Interviewer: The target is a bacterial thioredoxin-like fold domain-containing protein, with this sequence: MKIQIVSPEKDAVFQTVLRSVLLAIHELQIDATVDEITKLEEVTGFPVTTYPAVYIDSKLQCEGHSLTLTDAKHFIRKALQMKNGDQNE

The starting nanobody, numbered sequentially along its chain, is: EVQLVESGGGLVQAGESLRLSCAASGSVSKILLAGWYRQPPGKQREGVAAILADDEPAYAESVKGRFAISKANAKNTVYLQMNSLRPEDTAVYYCKVYTTDGVYWGQGTQVTVSS

Folding the sequences together gives this model.
Amino acid sequence: MKIQIVSPEKDAVFQTVLRSVLLAIHELQIDATVDEITKLEEVTGFPVTTYPAVYIDSKLQCEGHSLTLTDAKHFIRKALQMKNGDQNE
Amino acid sequence: EVQLVESGGGLVQAGESLRLSCAASGSVSKILLAGWYRQPPGKQREGVAAILADDEPAYAESVKGRFAISKANAKNTVYLQMNSLRPEDTAVYYCKVYTTDGVYWGQGTQVTVSS
Repeated sequence: MKIQIVSPEKDAVFQTVLRSVLLAIHELQIDATVDEITKLEEVTGFPVTTYPAVYIDSKLQCEGHSLTLTDAKHFIRKALQMKNGDQNE
Repeated sequence: EVQLVESGGGLVQAGESLRLSCAASGSVSKILLAGWYRQPPGKQREGVAAILADDEPAYAESVKGRFAISKANAKNTVYLQMNSLRPEDTAVYYCKVYTTDGVYWGQGTQVTVSS
């Protein structure tokens, strides 16, 4: 699993999202890489215009707001289910 | 490849303390999150504690107030201080570290608490 957090600034909202994602992968025992996409030339390569944006395995999960630990766990579980759902009935 | 080495496990009596260490072999970047997990005999592995780059800790309810996680970034080392140990804390303890270079696991260290 690859998680990308996209923001042109490492502000307080970005740090809260990063923290929530990291604690969520710990609690769910997920082997995931977390990439901080904050260089402007890289940020503009993403189609979102509101930040921070969270991508899991190249799929946008949310954008434009902070994230709680509970919400981060929800998106990670949903992304795992969507991966398995593509192969499930 | 970077490998985490746990140490500090052993056999102790209930009420005693142990301090686990998890040191990276080789050069690693900044630690984003470090966590401790444990696998009790015959049970699934469970999260115990985590610490983030800003030193904010998180604990499982069963260890809250008894265990303390910390890190020394200059040494790429993570610690778990375990106080007031109980027989139910008996498990293999694993560390896991998320860094800017990758995700790493330790091989585990046995902690056995007898009454």

Designer: All structures and changes in binding discussed here are computed predictions, not experimental observations.

Interviewer: What happens when the binder's Leu33 goes to Asn and Glu56 to Trp?

Designer: The variant ranks lower. In the starting design, Leu33 in CDR1 rests against Leu22, Leu23 and His26 on a target helix, while Glu56 in CDR2 forms a salt bridge with that helix's Arg19. Asn is a polar substitute for an oily side chain, and Trp has no negative charge, so either could hurt. The variant has no reliable predicted pose, and the start remains the baseline.

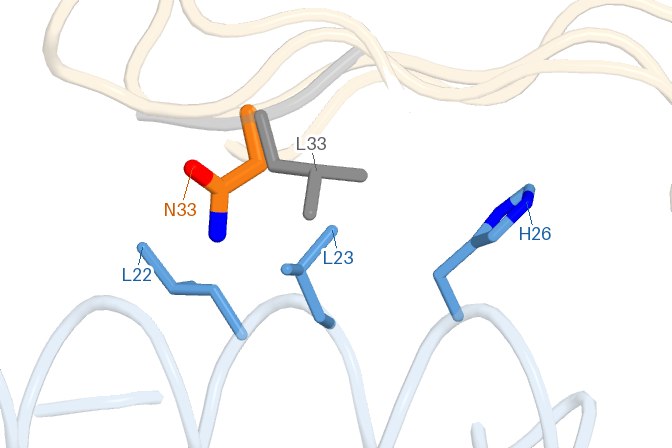
Leu33 to Asn is overlaid on the earlier pose near the target's Leu22, Leu23 and His26, with the old side chain gray, the new one orange and target residues blue. In every panel, a dashed line is a polar contact in that particular model; the discussion ignores those that don't recur across predictions.

Interviewer: How about Ile31 to Val, Leu52 to Phe, Asp55 to Gly and Val103 to Ser?

Designer: That ranks higher, and all four swaps enter the baseline. In CDR2, Leu52 lay against the target's Arg19 and Leu23; Phe52 meets Arg19 and Leu22, while the binder's Leu33 loses touch with Leu23. An aromatic ring plausibly suits both a leucine and arginine's long, flat side chain. Binder positions 31 and 55 make no lasting contact before or after, and 103 only grazes the target. Phe52 is the most visible change, but its contribution isn't isolated.

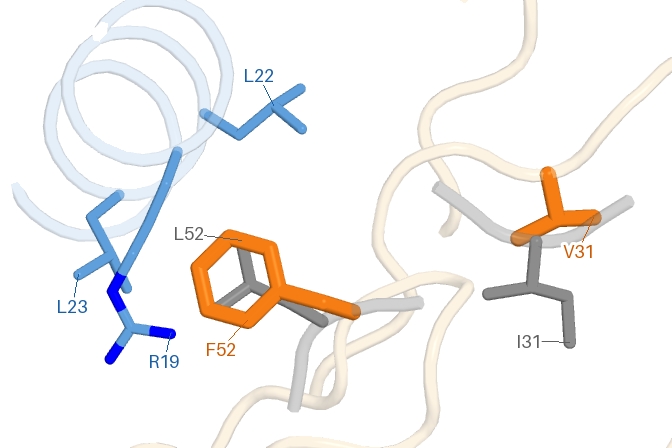
Leu52 to Phe and Ile31 to Val are shown with the target's Arg19, Leu22 and Leu23.

Interviewer: And Glu56 to Arg, Pro57 to Thr, Tyr98 to Phe and Gly102 to Tyr?

Designer: Far lower, with no trustworthy pose. Arg56 would put a positive charge where Glu paired with the target's Arg19. Tyr98 in CDR3 leans on the target's Ile25 and His26 and hydrogen-bonds to the backbone of Ile25 and Ile30, and Phe lacks the hydroxyl for such bonds. The binder's Pro57 has no stable contact, and Gly102 just brushes the target. The baseline stays.

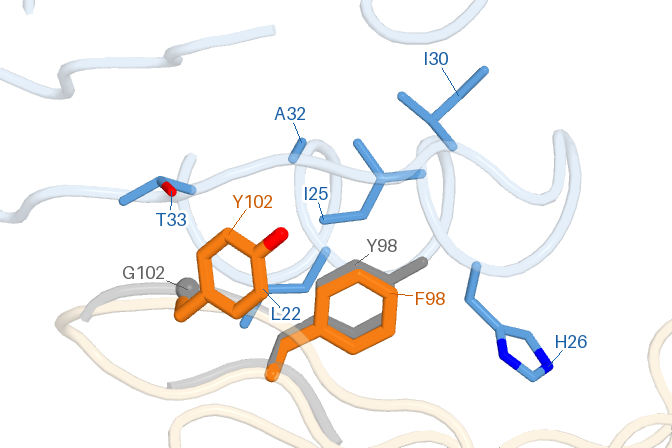
Tyr98 to Phe and Gly102 to Tyr are overlaid on the earlier pose near the target's Ile25, His26, Ile30, Ala32 and Thr33.

Interviewer: What about Glu56 to Tyr, Pro57 to Glu, Thr100 to Phe and Ser103 to Asp?

Designer: This variant also ranks far below the baseline and can't be placed with confidence. It gives up Glu56's salt bridge to the target's Arg19, and an acid next door at 57 doesn't rescue it. In CDR3, Phe100 adds bulk where Thr skimmed the target's Thr33 and Val34, and Asp103 might be repelled by the target's Asp31. The causes can't be separated.

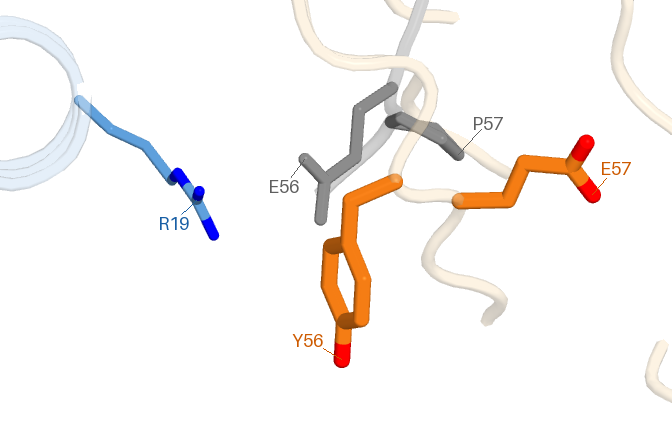
Glu56 to Tyr and Pro57 to Glu appear with the target's Arg19.

Interviewer: Suppose only Pro57 goes to Thr and Tyr98 to Phe.

Designer: The pair ranks far lower, again without a dependable pose. Losing Tyr98's hydrogen bonds to the target backbone is a likely cost. But proline restricts backbone shape, so the binder's Pro57 could matter even without steady contact.

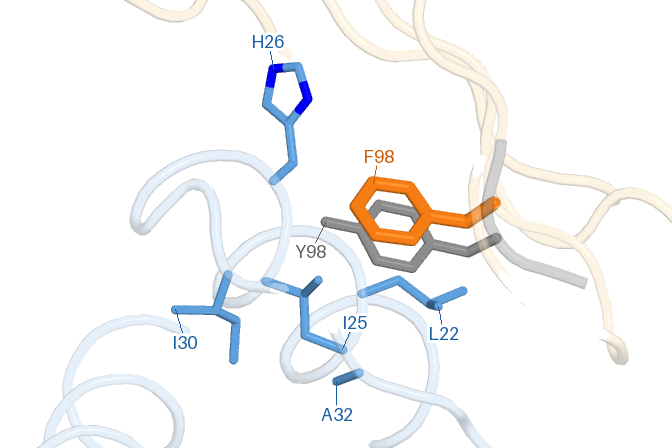
Tyr98 to Phe is drawn among the target's Leu22, Ile25, His26, Ile30 and Ala32.

Interviewer: How does the binder fare with Pro57 to Gln, Lys96 to Thr, Tyr98 to Ala and Ser103 to Thr?

Designer: It ranks lower, and its placement is uncertain. Lys96 in CDR3 forms a salt bridge with the target's Asp31 and a hydrogen bond to the Ile30 backbone; Thr is short and uncharged. Ala98 removes both ring and hydroxyl. That probably weakens the predicted hold on the loop after the target's helix, though the old contacts don't explain why the drop is milder than with the previous variant.

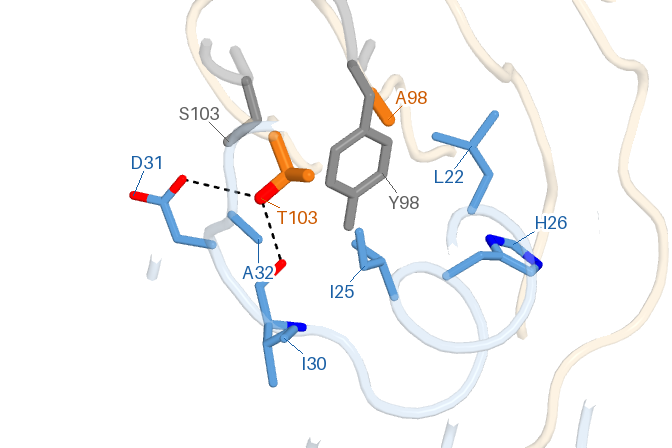
Tyr98 to Ala and Ser103 to Thr are shown near the target's Ile25, His26, Ile30, Asp31 and Ala32.

Interviewer: And Tyr98 to Ala with Ser103 to Arg?

Designer: That ranks far lower, with no convincing pose. Ser103 sits at the fringe of the target's Asp31 and Ala32, so Arg could in principle find an acidic partner. Any such benefit seems unable to offset the loss of Tyr98, and Arg's bulk may be a problem itself.

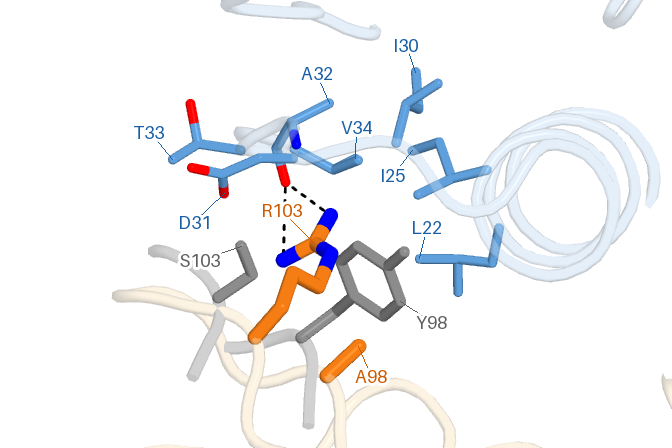
Ser103 to Arg and Tyr98 to Ala appear with the target's Ile25 and the stretch from Ile30 to Val34.

Interviewer: What comes of Gly35 to Ser, Phe52 to His, Lys96 to Arg and Tyr98 to Phe?

Designer: A far lower rank, and no reliable pose. Ser adds a side chain where CDR1's Gly35 grazes the target's His26. His52 offers a smaller, more polar ring to the target's Arg19 and Leu22. Arg96 keeps the charge that pairs with the target's Asp31 but changes its geometry, and position 98 again loses its hydroxyl. No single swap can be blamed.

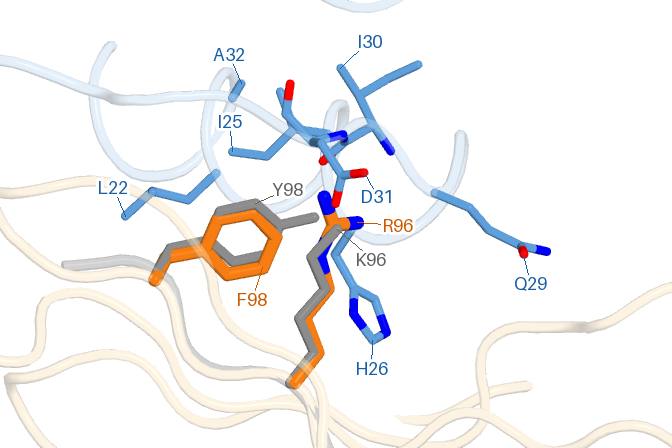
Tyr98 to Phe and Lys96 to Arg are overlaid on the earlier pose near the target's Ile25, His26, Gln29, Ile30 and Asp31.

Interviewer: How about Leu33 to Asn with Ser103 to Val?

Designer: This ranks far lower, with its pose unresolved. Val103 merely restores a starting residue that hardly touched the target, so suspicion falls on Asn33. Its amide is probably a poor replacement for leucine against the target's Leu22 and His26.

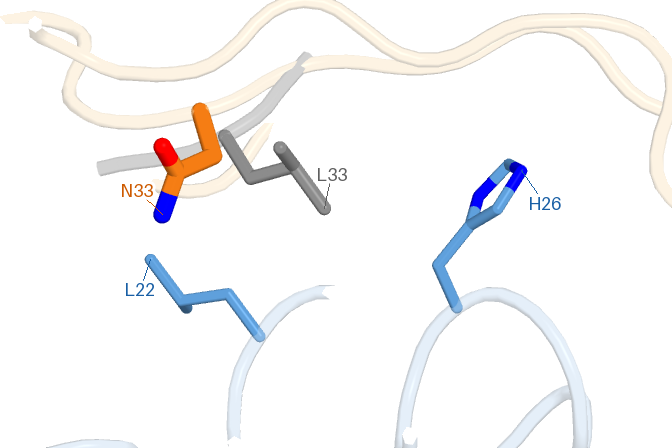
Leu33 to Asn is overlaid on the earlier pose beside the target's Leu22 and His26.

Interviewer: What about Thr100 to Asp and Asp101 to Arg?

Designer: The variant ranks higher and becomes the baseline. Before and after, these CDR3 positions only skim the target's strand, 100 at Thr33 and Val34 and 101 at Thr33. The binder's Ser103 gains a hydrogen bond to the target's Ala32 backbone. The loop may sit better, but the swapped residues' own contacts don't explain the gain.

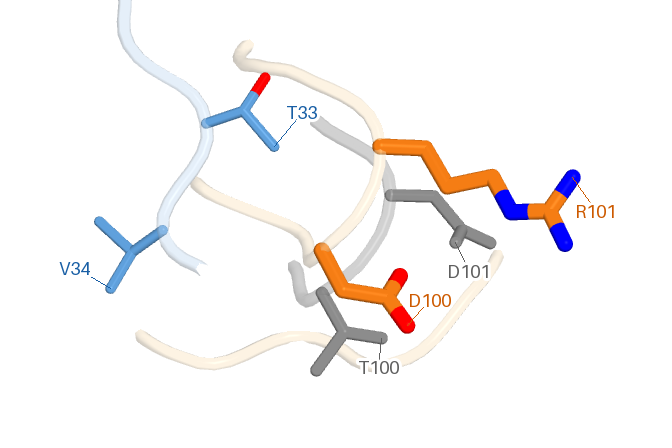
Thr100 to Asp and Asp101 to Arg are shown with the target's Thr33 and Val34.

Interviewer: And Gly102 to Pro alone?

Designer: It ranks higher and is carried forward. Gly102 made a backbone hydrogen bond to the target's Thr33, whereas Pro rests its ring against that residue. The binder's Thr99 and Asp100 now hydrogen-bond, backbone to backbone, with the target's Val34, which suggests that proline stiffens CDR3 in a shape matching the strand.

There are trade-offs. Asp100 comes near the target's like-charged Asp35. The binder's Tyr37 and Lys96 lose hydrogen bonds to the target backbone at His26 and Ile30, respectively, and Glu56 loses some packing against Arg19.

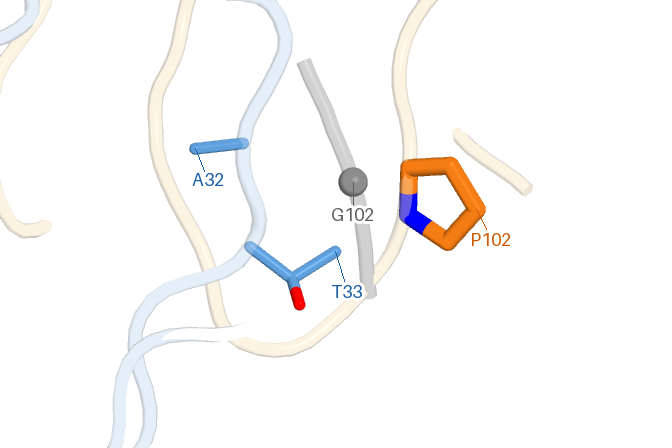
Gly102 to Pro is drawn with the target's Ala32 and Thr33.

Interviewer: What happens with Phe52 to Trp and Asp100 to Asn?

Designer: It falls far below the baseline, with no credible pose. Phe52 by now nestles against the target's Arg19, Leu22 and Leu23, and Trp may be too large there. Asn100 would remove the charge repulsion with the target's Asp35 and could in principle keep the backbone bond to Val34. That makes Trp the likelier cause, though neither swap is tested alone.

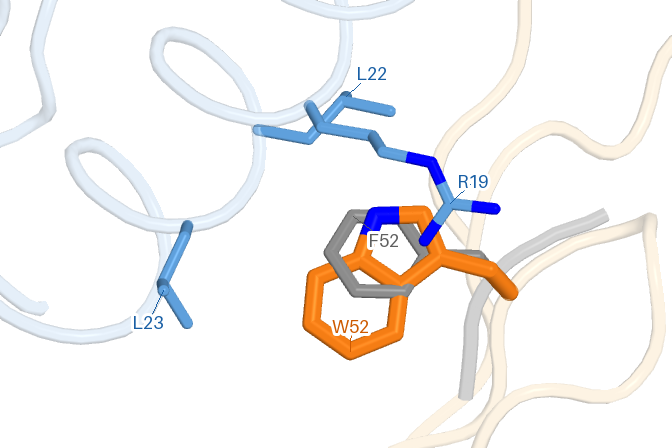
Phe52 to Trp is shown with the target's Arg19, Leu22 and Leu23.

Interviewer: How about Leu32 to Lys and Tyr98 to Phe?

Designer: This ranks lower, so the baseline holds. In CDR1, Lys32 keeps leucine's contacts with the target's Leu22 and Val34 and adds a salt bridge to Glu36. The binder's Lys30 is also no longer close to the target's like-charged Lys10. Phe98 still lies against the target's Ile25 and His26, but the hydrogen bonds to the Ile25 and Ile30 backbone vanish. Their loss may outweigh those benefits, although placing lysine on an oily patch could also cost something.

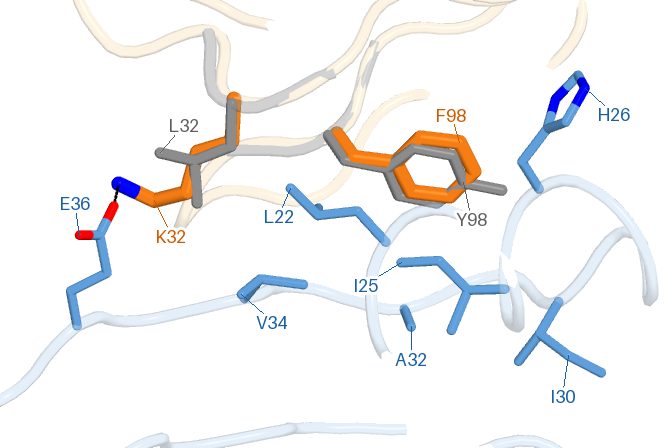
Tyr98 to Phe and Leu32 to Lys appear with the target's Leu22, Ile25, His26, Ile30, Val34 and Glu36.

Interviewer: And Leu33 to Lys by itself?

Designer: Far lower, and the complex is no longer predicted with confidence. Here the swap is isolated. Leucine covers the target's Leu22 and His26, and Lys would probably bury a charge without a partner. The Asn33 variants likewise suggest this spot needs a nonpolar side chain.

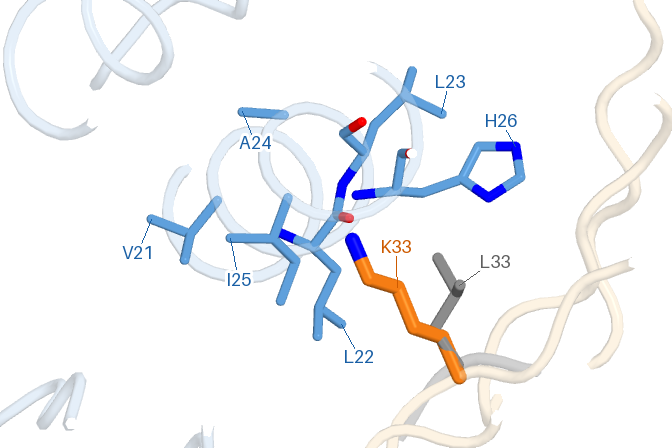
Leu33 to Lys is overlaid on the earlier pose beside target residues Val21 through His26.

Interviewer: What of Leu33 to Gln, Phe52 to Leu, Tyr98 to Arg and Thr99 to Phe?

Designer: Together they rank far lower and yield no firm pose. Gln33 brings polarity to the target's Leu22, Leu52 gives up the ring against Arg19, and Arg98 replaces the tyrosine bonded to the end of the helix. Phe99 adds bulk where the binder's backbone pairs with the target's Val34. Any of these could contribute.

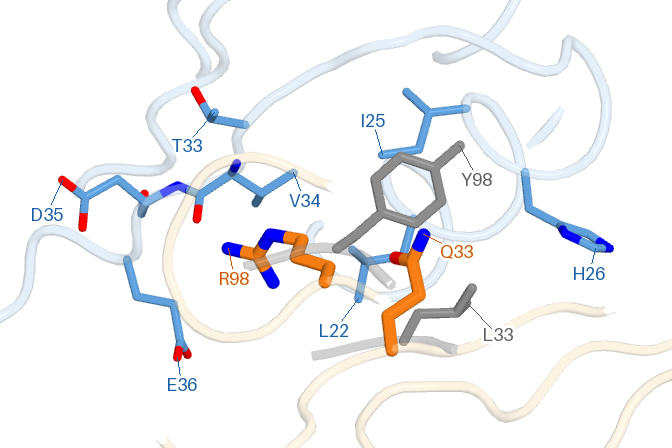
Tyr98 to Arg and Leu33 to Gln are overlaid on the earlier pose near the target's Leu22, Ile25, His26 and Thr33 through Glu36.

Interviewer: And Val28 to Leu with Asp54 to Trp?

Designer: That ranks higher, and both swaps are kept. CDR2's Asp54 formed a salt bridge with the target's Arg19; Trp54 instead spreads across Gln15, Arg19 and Leu22. The broad ring plausibly repays the lost charge pair, especially as the binder's Glu56 still pairs with Arg19. Position 28 in CDR1 has no lasting contact either way, so Trp is the likelier contributor, though it isn't isolated.

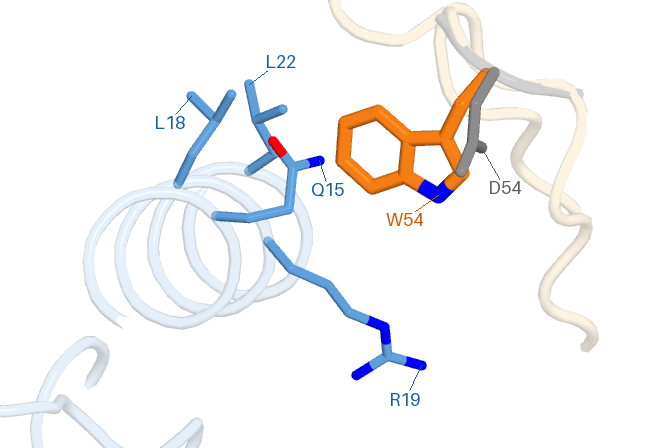
Asp54 to Trp is shown with the target's Gln15, Leu18, Arg19 and Leu22.

Interviewer: Which design is best overall?

Designer: That one, which ranks far higher than the start and has a confidently predicted interface. It carries Leu28, Val31, Phe52, Trp54, Gly55, Asp100, Arg101, Pro102 and Ser103, and its sequence is: EVQLVESGGGLVQAGESLRLSCAASGSLSKVLLAGWYRQPPGKQREGVAAIFAWGEPAYAESVKGRFAISKANAKNTVYLQMNSLRPEDTAVYYCKVYTDRPSYWGQGTQVTVSS

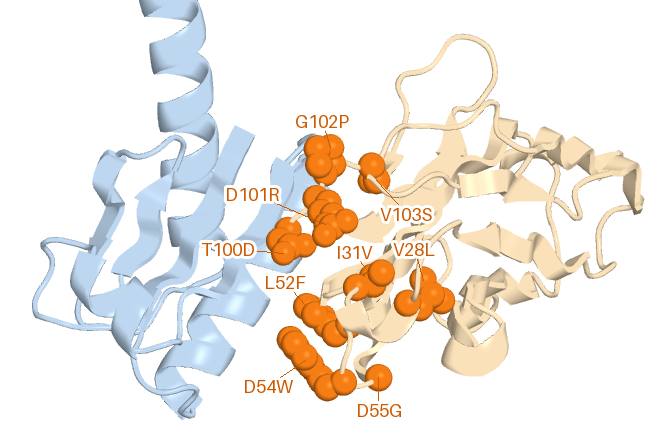
The whole final complex has the target in pale blue, the binder in pale orange and side chains that differ from the start as orange spheres.

Interviewer: What does this target want from a binder?

Designer: Along the target's helix, the predictions favor nonpolar and aromatic cover: Leu32 and Leu33 against Leu22, and Phe52 and Trp54 around Arg19 and Leu22, with Glu56 supplying a negative charge for Arg19.

Where the helix ends, they favor polar anchors. The binder's Tyr98 bonds to the backbone of Ile25 and Ile30, and Lys96 pairs with Asp31. Framework residues Tyr37 and Arg45, never varied, hydrogen-bond to the target's His26 and Gln29. Along the strand, they favor a CDR3 with Pro102 against the target's Thr33 and the backbone of 99 and 100 paired with Val34.

The clearest thing to avoid is a charged, and probably any polar, side chain at binder position 33. Variants that replace Tyr98, Glu56, Lys96 or Pro57, or exchange Phe52 for Trp, His or Leu, also rank lower, but always alongside other swaps, so those warnings are less certain.